Minibinder variants against a Sirinhodobacter Hpt domain-containing protein

A phenylalanine near the end of the target chain stood out in a helical site otherwise made of acidic and smaller nonpolar side chains. The target was an Hpt domain-containing protein from Sirinhodobacter, and the binder was a 91-residue minibinder. Nothing here was measured; every structure and every effect on binding was predicted.

Target sequence: MPAPSFSGPMPAQLAKALADAREQFIRRLVPQIVEIERLQAALDEPGQLAGAIGRLAAIIHKISGVAATVGFPDLGAQAAALDLQLQRLLRTPRPRVPTGLSAMLERLMDLMEDAAFDG

Starting binder sequence: VRDPYGPATPEQLDAAFREALRLLRRLGYAEEAERLSRYTWEEVIGNPDLKRRLRRAALRAQEEGKDPADVARALRAIQILHFERRRREAQ

Predicted structure:
Amino acid sequence: MPAPSFSGPMPAQLAKALADAREQFIRRLVPQIVEIERLQAALDEPGQLAGAIGRLAAIIHKISGVAATVGFPDLGAQAAALDLQLQRLLRTPRPRVPTGLSAMLERLMDLMEDAAFDG
Amino acid sequence: VRDPYGPATPEQLDAAFREALRLLRRLGYAEEAERLSRYTWEEVIGNPDLKRRLRRAALRAQEEGKDPADVARALRAIQILHFERRRREAQ
């Protein structure tokens, strides 16, 4: 594997790009928390289950792909664990919400709140 | 990331909690503020569910487009409580 020491970004430029990405990630967290809370309630509603799973999976997948890179590894790990379960549910005909999924969502939202206030 | 407010005294923590409740009442969350008013600041930071309810009311007010100055003050007051909880967890 070549070392891109000549054309690559300088360390200061990389640090600025990461800080900008972190700031944009943080700005998305508040609306995402509100939406996750609404979708959590929708998991209990007849006829809304499959849609709620799909929308939760989309939000949480995005968080899992970015969070560790921008400095939130615990948030990223929780999102990845949730994403794994949600992806399995998306592949399951007639899915049932696992016991404990709601608790995992609560912990995810706690970590999202910590990140939103820490940054 | 460092605590931008430094250690707070018990009086400052109580004042932050009461300020957050006062602002939540103005922001349309009087019922939630009333329910939370039955607790001390110590009980709120020590109970994740109570802390979460306080913070979520302010976040919902923000998302609803309520007065941004009042929202900012409420979130700042809540942040003082949040950093005290984090400080205690680090011990």

The starting binder met the target mainly through helix 4. Its Arg52, Arg55, Arg56 and Arg60 paired with the target's Glu37, Glu106, Asp110, Glu113 and Asp114, while its Leu59 and Glu63 lay over the target's Val30, Pro31 and Val34. From binder helix 5, Leu75 rested on the target's Phe117. Each design was compared with the parent sequence, meaning the best one up to that point.

Gln79→Val was tried, and predicted binding dropped. Gln79, in binder helix 5, had only grazed the target's Phe117. The valine design could not be placed reliably on the target, so no contacts were available to explain the loss.

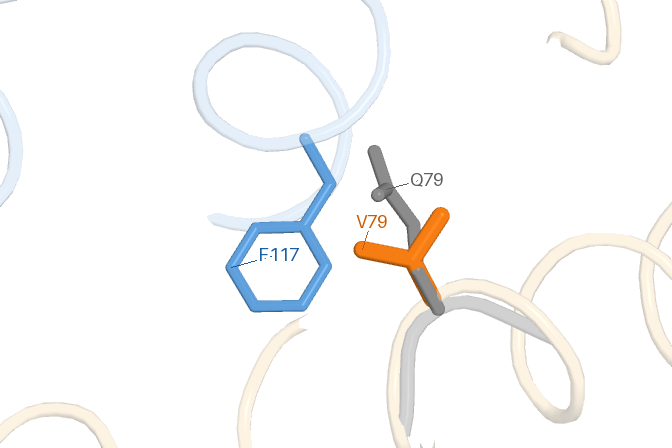
Gln79→Val, overlaid on the parent's pose near target Phe117, with the old side chain gray, the new one orange and the target blue. Each close-up shows one of several predicted models, with close polar atoms joined by dashes; the text follows the consensus of the predictions, so the two can differ.

Leu59→Phe raised predicted binding. In binder helix 4, leucine had touched the target's Val30 and Glu113; phenylalanine kept these and reached Ile33 and Phe117 too. The larger ring probably filled the nonpolar space between the target's helices better, although salt bridges elsewhere also rearranged. This design became the parent sequence.

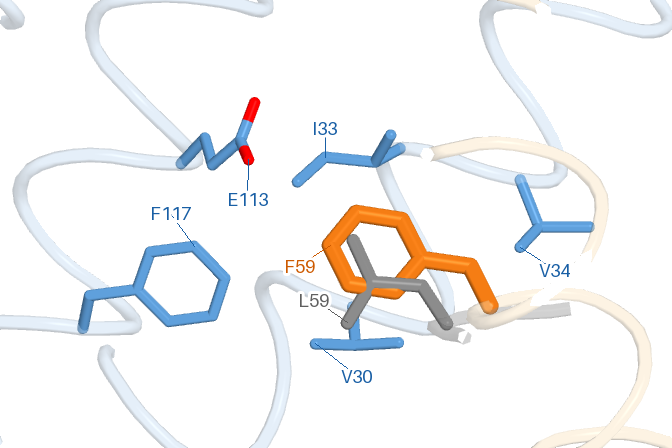
Leu59→Phe among target Val30, Ile33, Val34, Glu113 and Phe117.

For modelled binding, Pro48→Gln/Ile78→Tyr was beneficial. Pro48 in binder helix 4 had made no lasting contact, whereas glutamine brushed the target's Glu106 and Asp110. In helix 5, Ile78 had only skimmed the target's Glu113; tyrosine hydrogen-bonded to it and lay against both it and Phe117. This comparison could not apportion the credit, and both changes were carried forward.

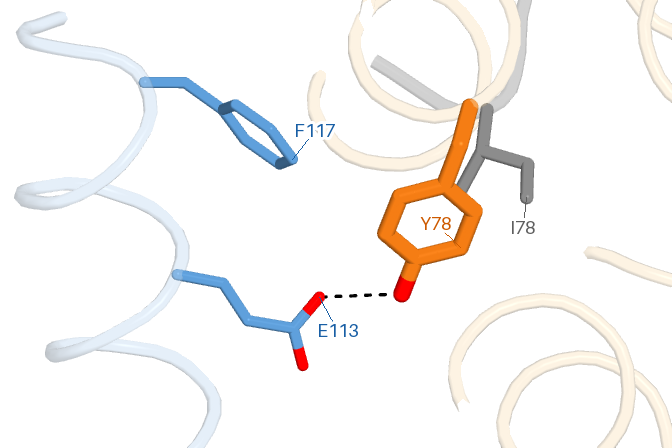
Ile78→Tyr beside target Glu113 and Phe117.

Carrying Glu63→Val, the binder was expected to attach more firmly. The glutamate in helix 4 had rested on the target's Pro31. Valine covered Val34 as well, and the binder's neighbouring Gln62 settled onto the target's Val30. A compact, uncharged side chain seemed to suit this nonpolar patch better than a carboxylate did. Val63 joined the parent sequence.

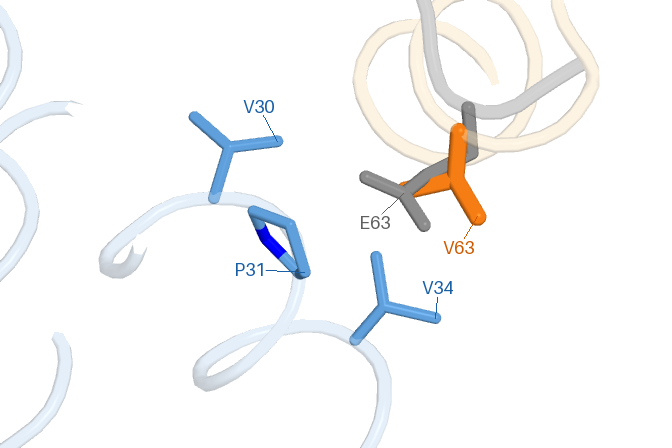
Glu63→Val beside target Val30, Pro31 and Val34.

Arg52→His yielded a binder predicted to grip less firmly than the parent sequence. Arg52, in helix 4, had formed salt bridges with the target's Glu37 and Glu106. Histidine touched only Glu106, to which it hydrogen-bonded. Being shorter and mostly neutral, it probably could not replace a positive charge reaching between those acids.

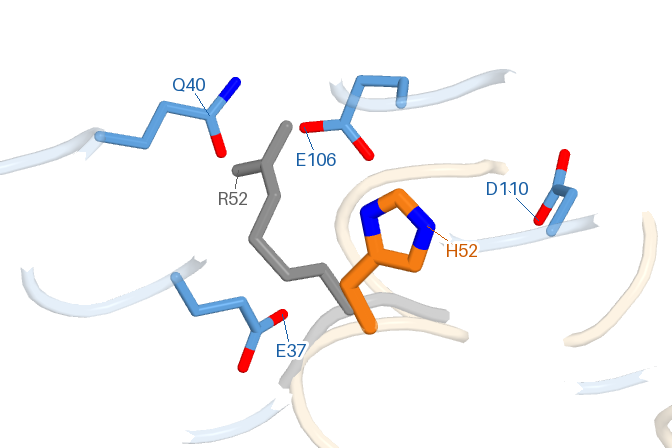
Arg52→His near target Glu37, Gln40, Glu106 and Asp110.

With Tyr78→Arg, the modelled binder held the target less firmly. Arginine made a salt bridge with the target's Glu113 but gave up the ring's packing against Glu113 and Phe117. The binder's Arg52 also parted from the target's Glu37. New charge pairs, here and elsewhere, apparently did not make up for what was lost.

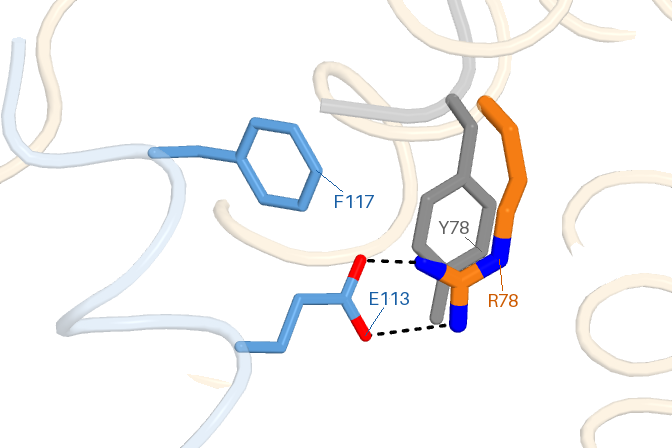
Tyr78→Arg beside target Glu113 and Phe117.

Arg52→Phe was tried, and computed binding fell sharply. The ring leaned on the target's Glu106, but the arginine's salt bridges to Glu37 and Glu106 were gone. Phenylalanine offered these acids neither a charge nor a hydrogen bond, which may explain why it fared worse than histidine.

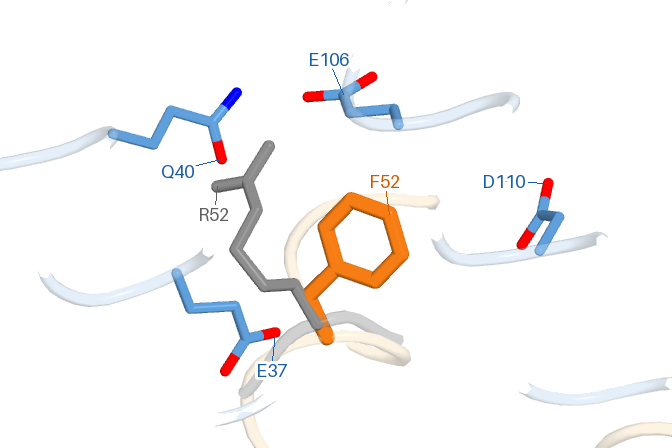
Arg52→Phe near target Glu37, Gln40, Glu106 and Asp110.

Gln48→Lys kept predicted binding about steady. In the parent sequence, Gln48 now hydrogen-bonded to the target's Glu106, while lysine found no regular partner. That bond seemed to matter little, and a positive charge near the acids brought no evident benefit when it went unpaired. Gln48 stayed.

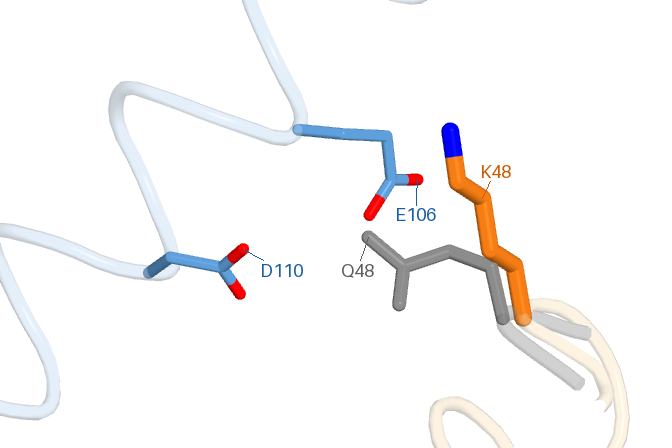
Gln48→Lys near target Glu106 and Asp110.

For predicted binding, Arg60→Tyr/Gln79→Trp was strongly detrimental. Tyrosine in binder helix 4 touched the target's Val34, as arginine had. Tryptophan kept the glutamine's contact with the target's Phe117 and added Ala116, but the binder's Tyr78 and His82 both came off Phe117. The bulky indole may have crowded them out, though neither change was tested alone.

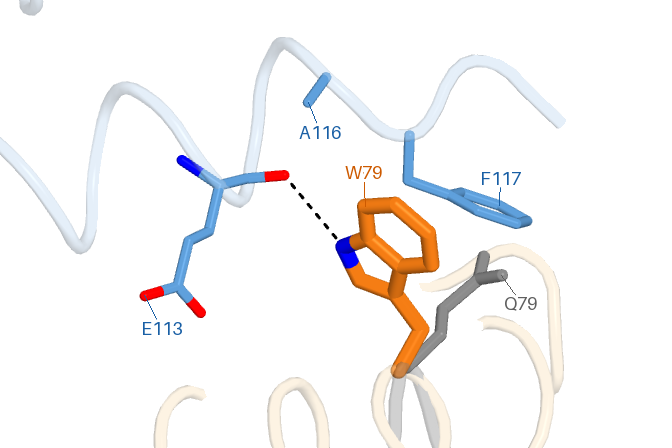
Gln79→Trp near target Glu113, Ala116 and Phe117.

Carrying Arg56→Tyr/Glu89→Phe, the binder was expected to attach less firmly. Tyrosine in helix 4 still lay against the target's Glu37 but lacked the arginine's salt bridge, and the binder's Arg52 lost its bridge to that acid too. In helix 5, Glu89 had sat close to the like-charged target Asp110; phenylalanine made no stable contact. Lost pairing with Glu37 plausibly outweighed any relief from repulsion, but the two changes were not separated.

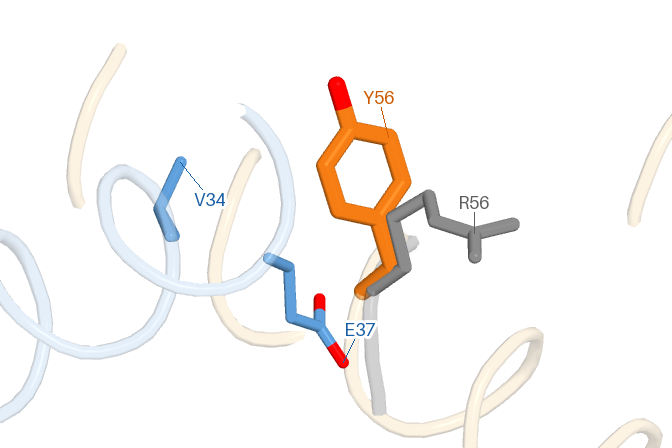
Arg56→Tyr beside target Val34 and Glu37.

Arg52→Asp yielded a binder computed to grip far less firmly than the parent sequence. Where arginine had paired with the target's Glu37 and Glu106, aspartate set a negative charge close to both. Together with the histidine and phenylalanine designs, this suggested that the position needed a long, positively charged side chain.

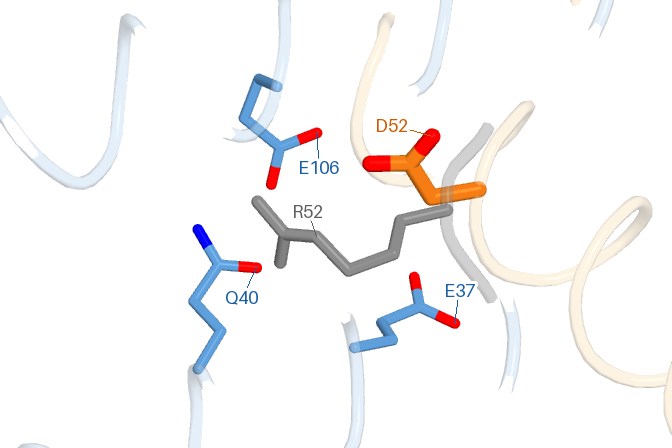
Arg52→Asp near target Glu37, Gln40 and Glu106.

With Tyr78→His, the modelled binder held the target much less firmly. Histidine retained the hydrogen bond to the target's Glu113 and the contact with Phe117, but no longer packed against Glu113. The binder's Arg52, Arg55 and Arg60 lost contacts with the target's Glu37, Ile33 and Val34, respectively. The local difference was modest, so the cost may have come from this wider disturbance.

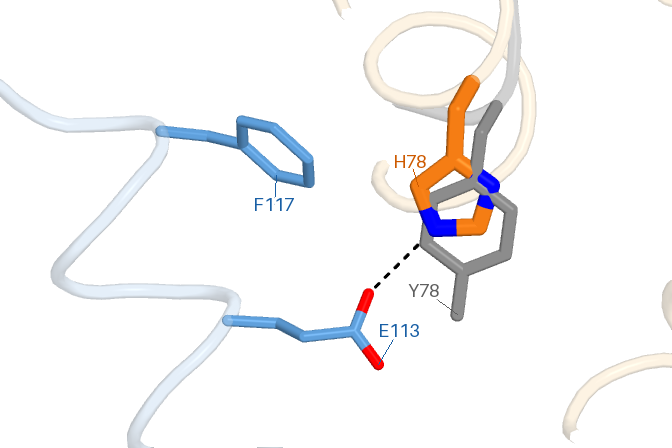
Tyr78→His beside target Glu113 and Phe117.

Val63→Trp was tried, and predicted binding dropped steeply. Valine had covered the target's Pro31 and Val34, whereas tryptophan reached only Pro31. The binder's Arg60 and Gln62 also lifted off the target's Val34 and Val30. Being nonpolar was evidently not enough here; the indole was probably too large to let helix 4 sit closely.

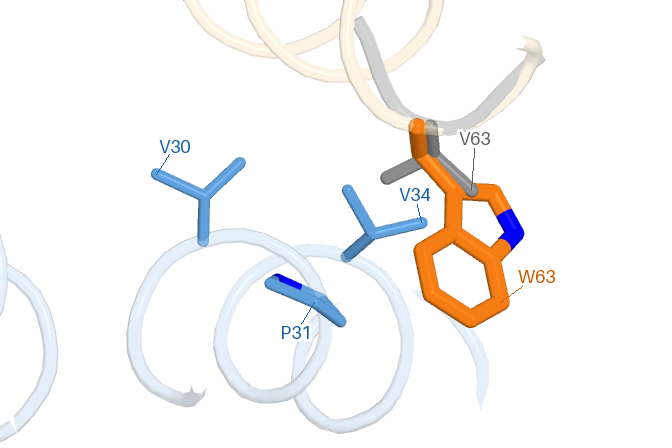
Val63→Trp beside target Val30, Pro31 and Val34.

Arg55→Met lowered computed binding greatly. In binder helix 4, Arg55 had lain along the target's Ile33 and Glu113 while forming salt bridges with Glu37 and Glu113. Methionine preserved only the packing against Glu113. The missing charge was a likely contributor, and contacts gained elsewhere did not appear to compensate.

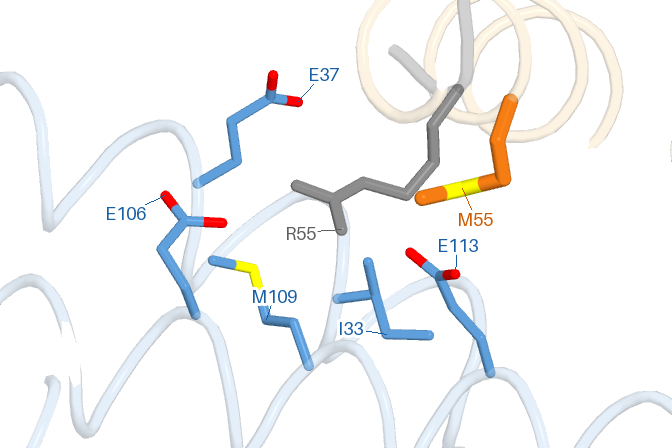
Arg55→Met among target Ile33, Glu37, Glu106, Met109 and Glu113.

For modelled binding, Phe59→Tyr was detrimental. Tyrosine touched the same target residues as phenylalanine and added a hydrogen bond to Glu113. Meanwhile the binder's His82 lost its own hydrogen bond to that acid and its contact with the target's Phe117. The hydroxyl may have competed with His82, or been costly to bury in a largely nonpolar space.

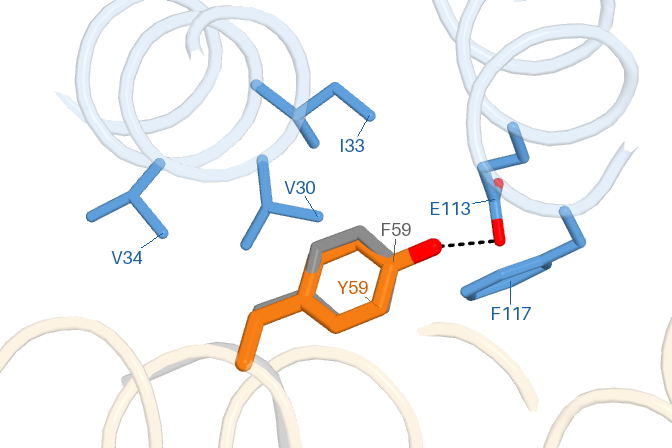
Phe59→Tyr among target Val30, Ile33, Val34, Glu113 and Phe117.

Carrying Val1→Asn/Arg55→Tyr, the binder was expected to attach less firmly. In the binder's opening loop, valine had grazed the target's Asp118, and asparagine made similarly faint contact with Arg22, Asp118 and Gly119. Tyrosine lay on the target's Phe117, giving up the arginine's salt bridges with Glu37 and Glu113, and the binder moved on the target. Those lost bridges were a plausible cause, though neither change was isolated.

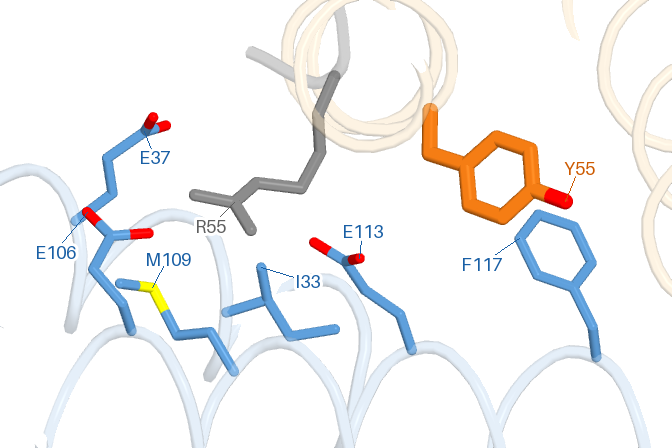
Arg55→Tyr among target Ile33, Glu37, Glu106, Met109, Glu113 and Phe117.

Tyr78→Ile yielded a binder predicted to grip far more firmly than the parent sequence. Restoring the starting residue removed the hydrogen bond to the target's Glu113 but kept contact with Phe117. The binder settled into a different position, with its Gln48 and Arg52 engaging the target's Asp110 and its Arg55 pairing with Asp114. Since arginine and histidine had both done worse than tyrosine, a compact nonpolar side chain may have been what allowed this fit. The earlier gain from Pro48→Gln/Ile78→Tyr was thus no proof that tyrosine itself had helped. This design became the parent sequence.

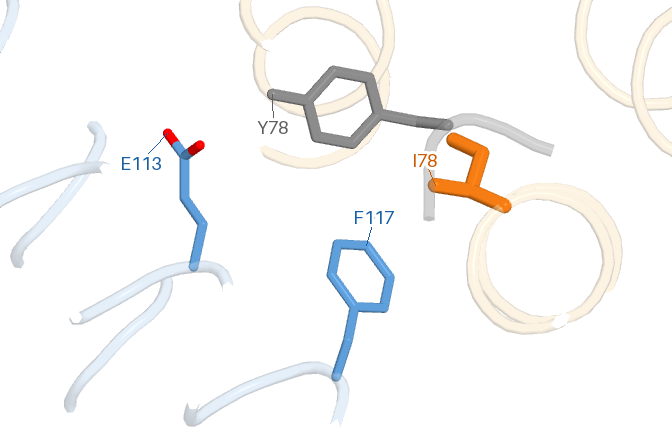
Tyr78→Ile beside target Glu113 and Phe117.

With Arg55→Tyr/Arg86→Lys, the modelled binder held the target about as firmly. Tyrosine kept the arginine's packing against the target's Glu113 and Phe117, without its salt bridges to Glu113 and Asp114. In binder helix 5, lysine maintained the bridge to the target's Asp118 and added Asp114, while the binder's Lys51 paired with the target's Asp110. These gains may have offset the losses. Neither change was carried forward.

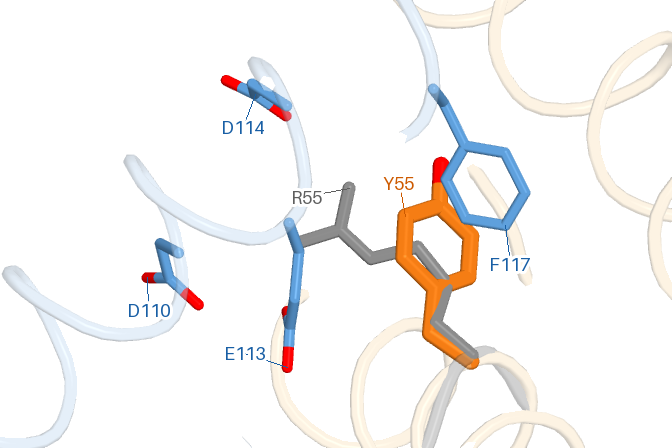
Arg55→Tyr near target Asp110, Glu113, Asp114 and Phe117.

His82→Phe was tried, and predicted binding fell sharply. In binder helix 5, histidine had rested on the target's Asp114 and Phe117 and hydrogen-bonded to Asp118. Phenylalanine lay against Glu113 and Phe117 with no such bond. The binder's Arg55 also let go of the target's Asp114, and its Leu75 left Phe117. A small polar ring probably suited these acidic surroundings better.

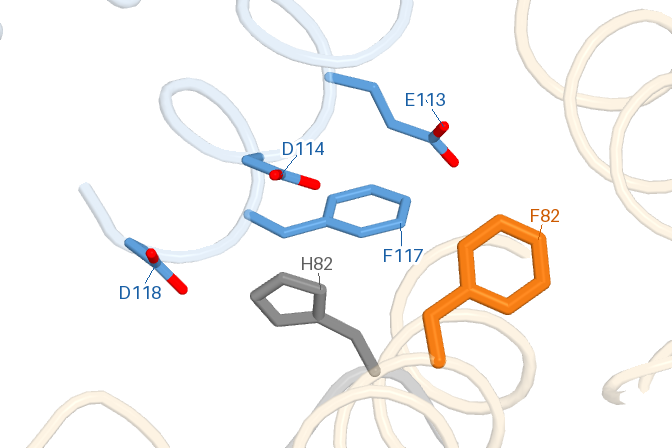
His82→Phe among target Glu113, Asp114, Phe117 and Asp118.

The best design overall differed from the start by Pro48→Gln/Leu59→Phe/Glu63→Val. It was predicted to bind far better than the starting binder, and its interface was modelled with confidence.

Final binder sequence: VRDPYGPATPEQLDAAFREALRLLRRLGYAEEAERLSRYTWEEVIGNQDLKRRLRRAAFRAQVEGKDPADVARALRAIQILHFERRRREAQ

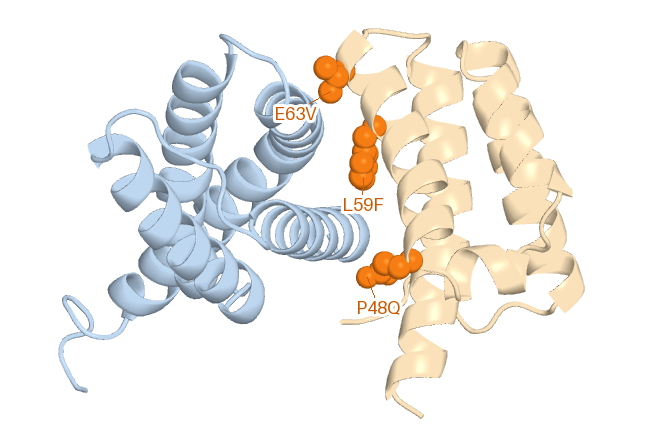
The final complex, with the target pale blue, the binder pale orange and the side chains that differ from the start shown as orange spheres.

Taken together, the predictions favored a closely fitted nonpolar core bordered by positive charge. On binder helix 4, they preferred phenylalanine at 59, spanning the target's Val30, Ile33 and Phe117, and a small valine at 63, over Val30, Pro31 and Val34. On helix 5, Leu75, Ile78, Gln79 and His82 gathered around the target's Phe117. Isoleucine was the best residue compared at 78 once Val63 was in place, and 82 favored a ring able to hydrogen-bond.

Around that core, the binder's arginines at 52, 55, 56, 60, 85 and 86 paired with the target's acids. The case for arginine was clearest at 52, where every replacement lowered predicted binding. Arg55 was replaced without cost only by tyrosine alongside Lys86 in the later pose, and position 48 accepted glutamine or lysine. The predictions argued against acidic or neutral residues at binder position 52, methionine at 55, great bulk at 63, valine at 79 and phenylalanine at 82. They also disfavored tyrosine at 59 or 78, where a hydrogen bond to the target's Glu113 appeared to be worth less than a good nonpolar fit.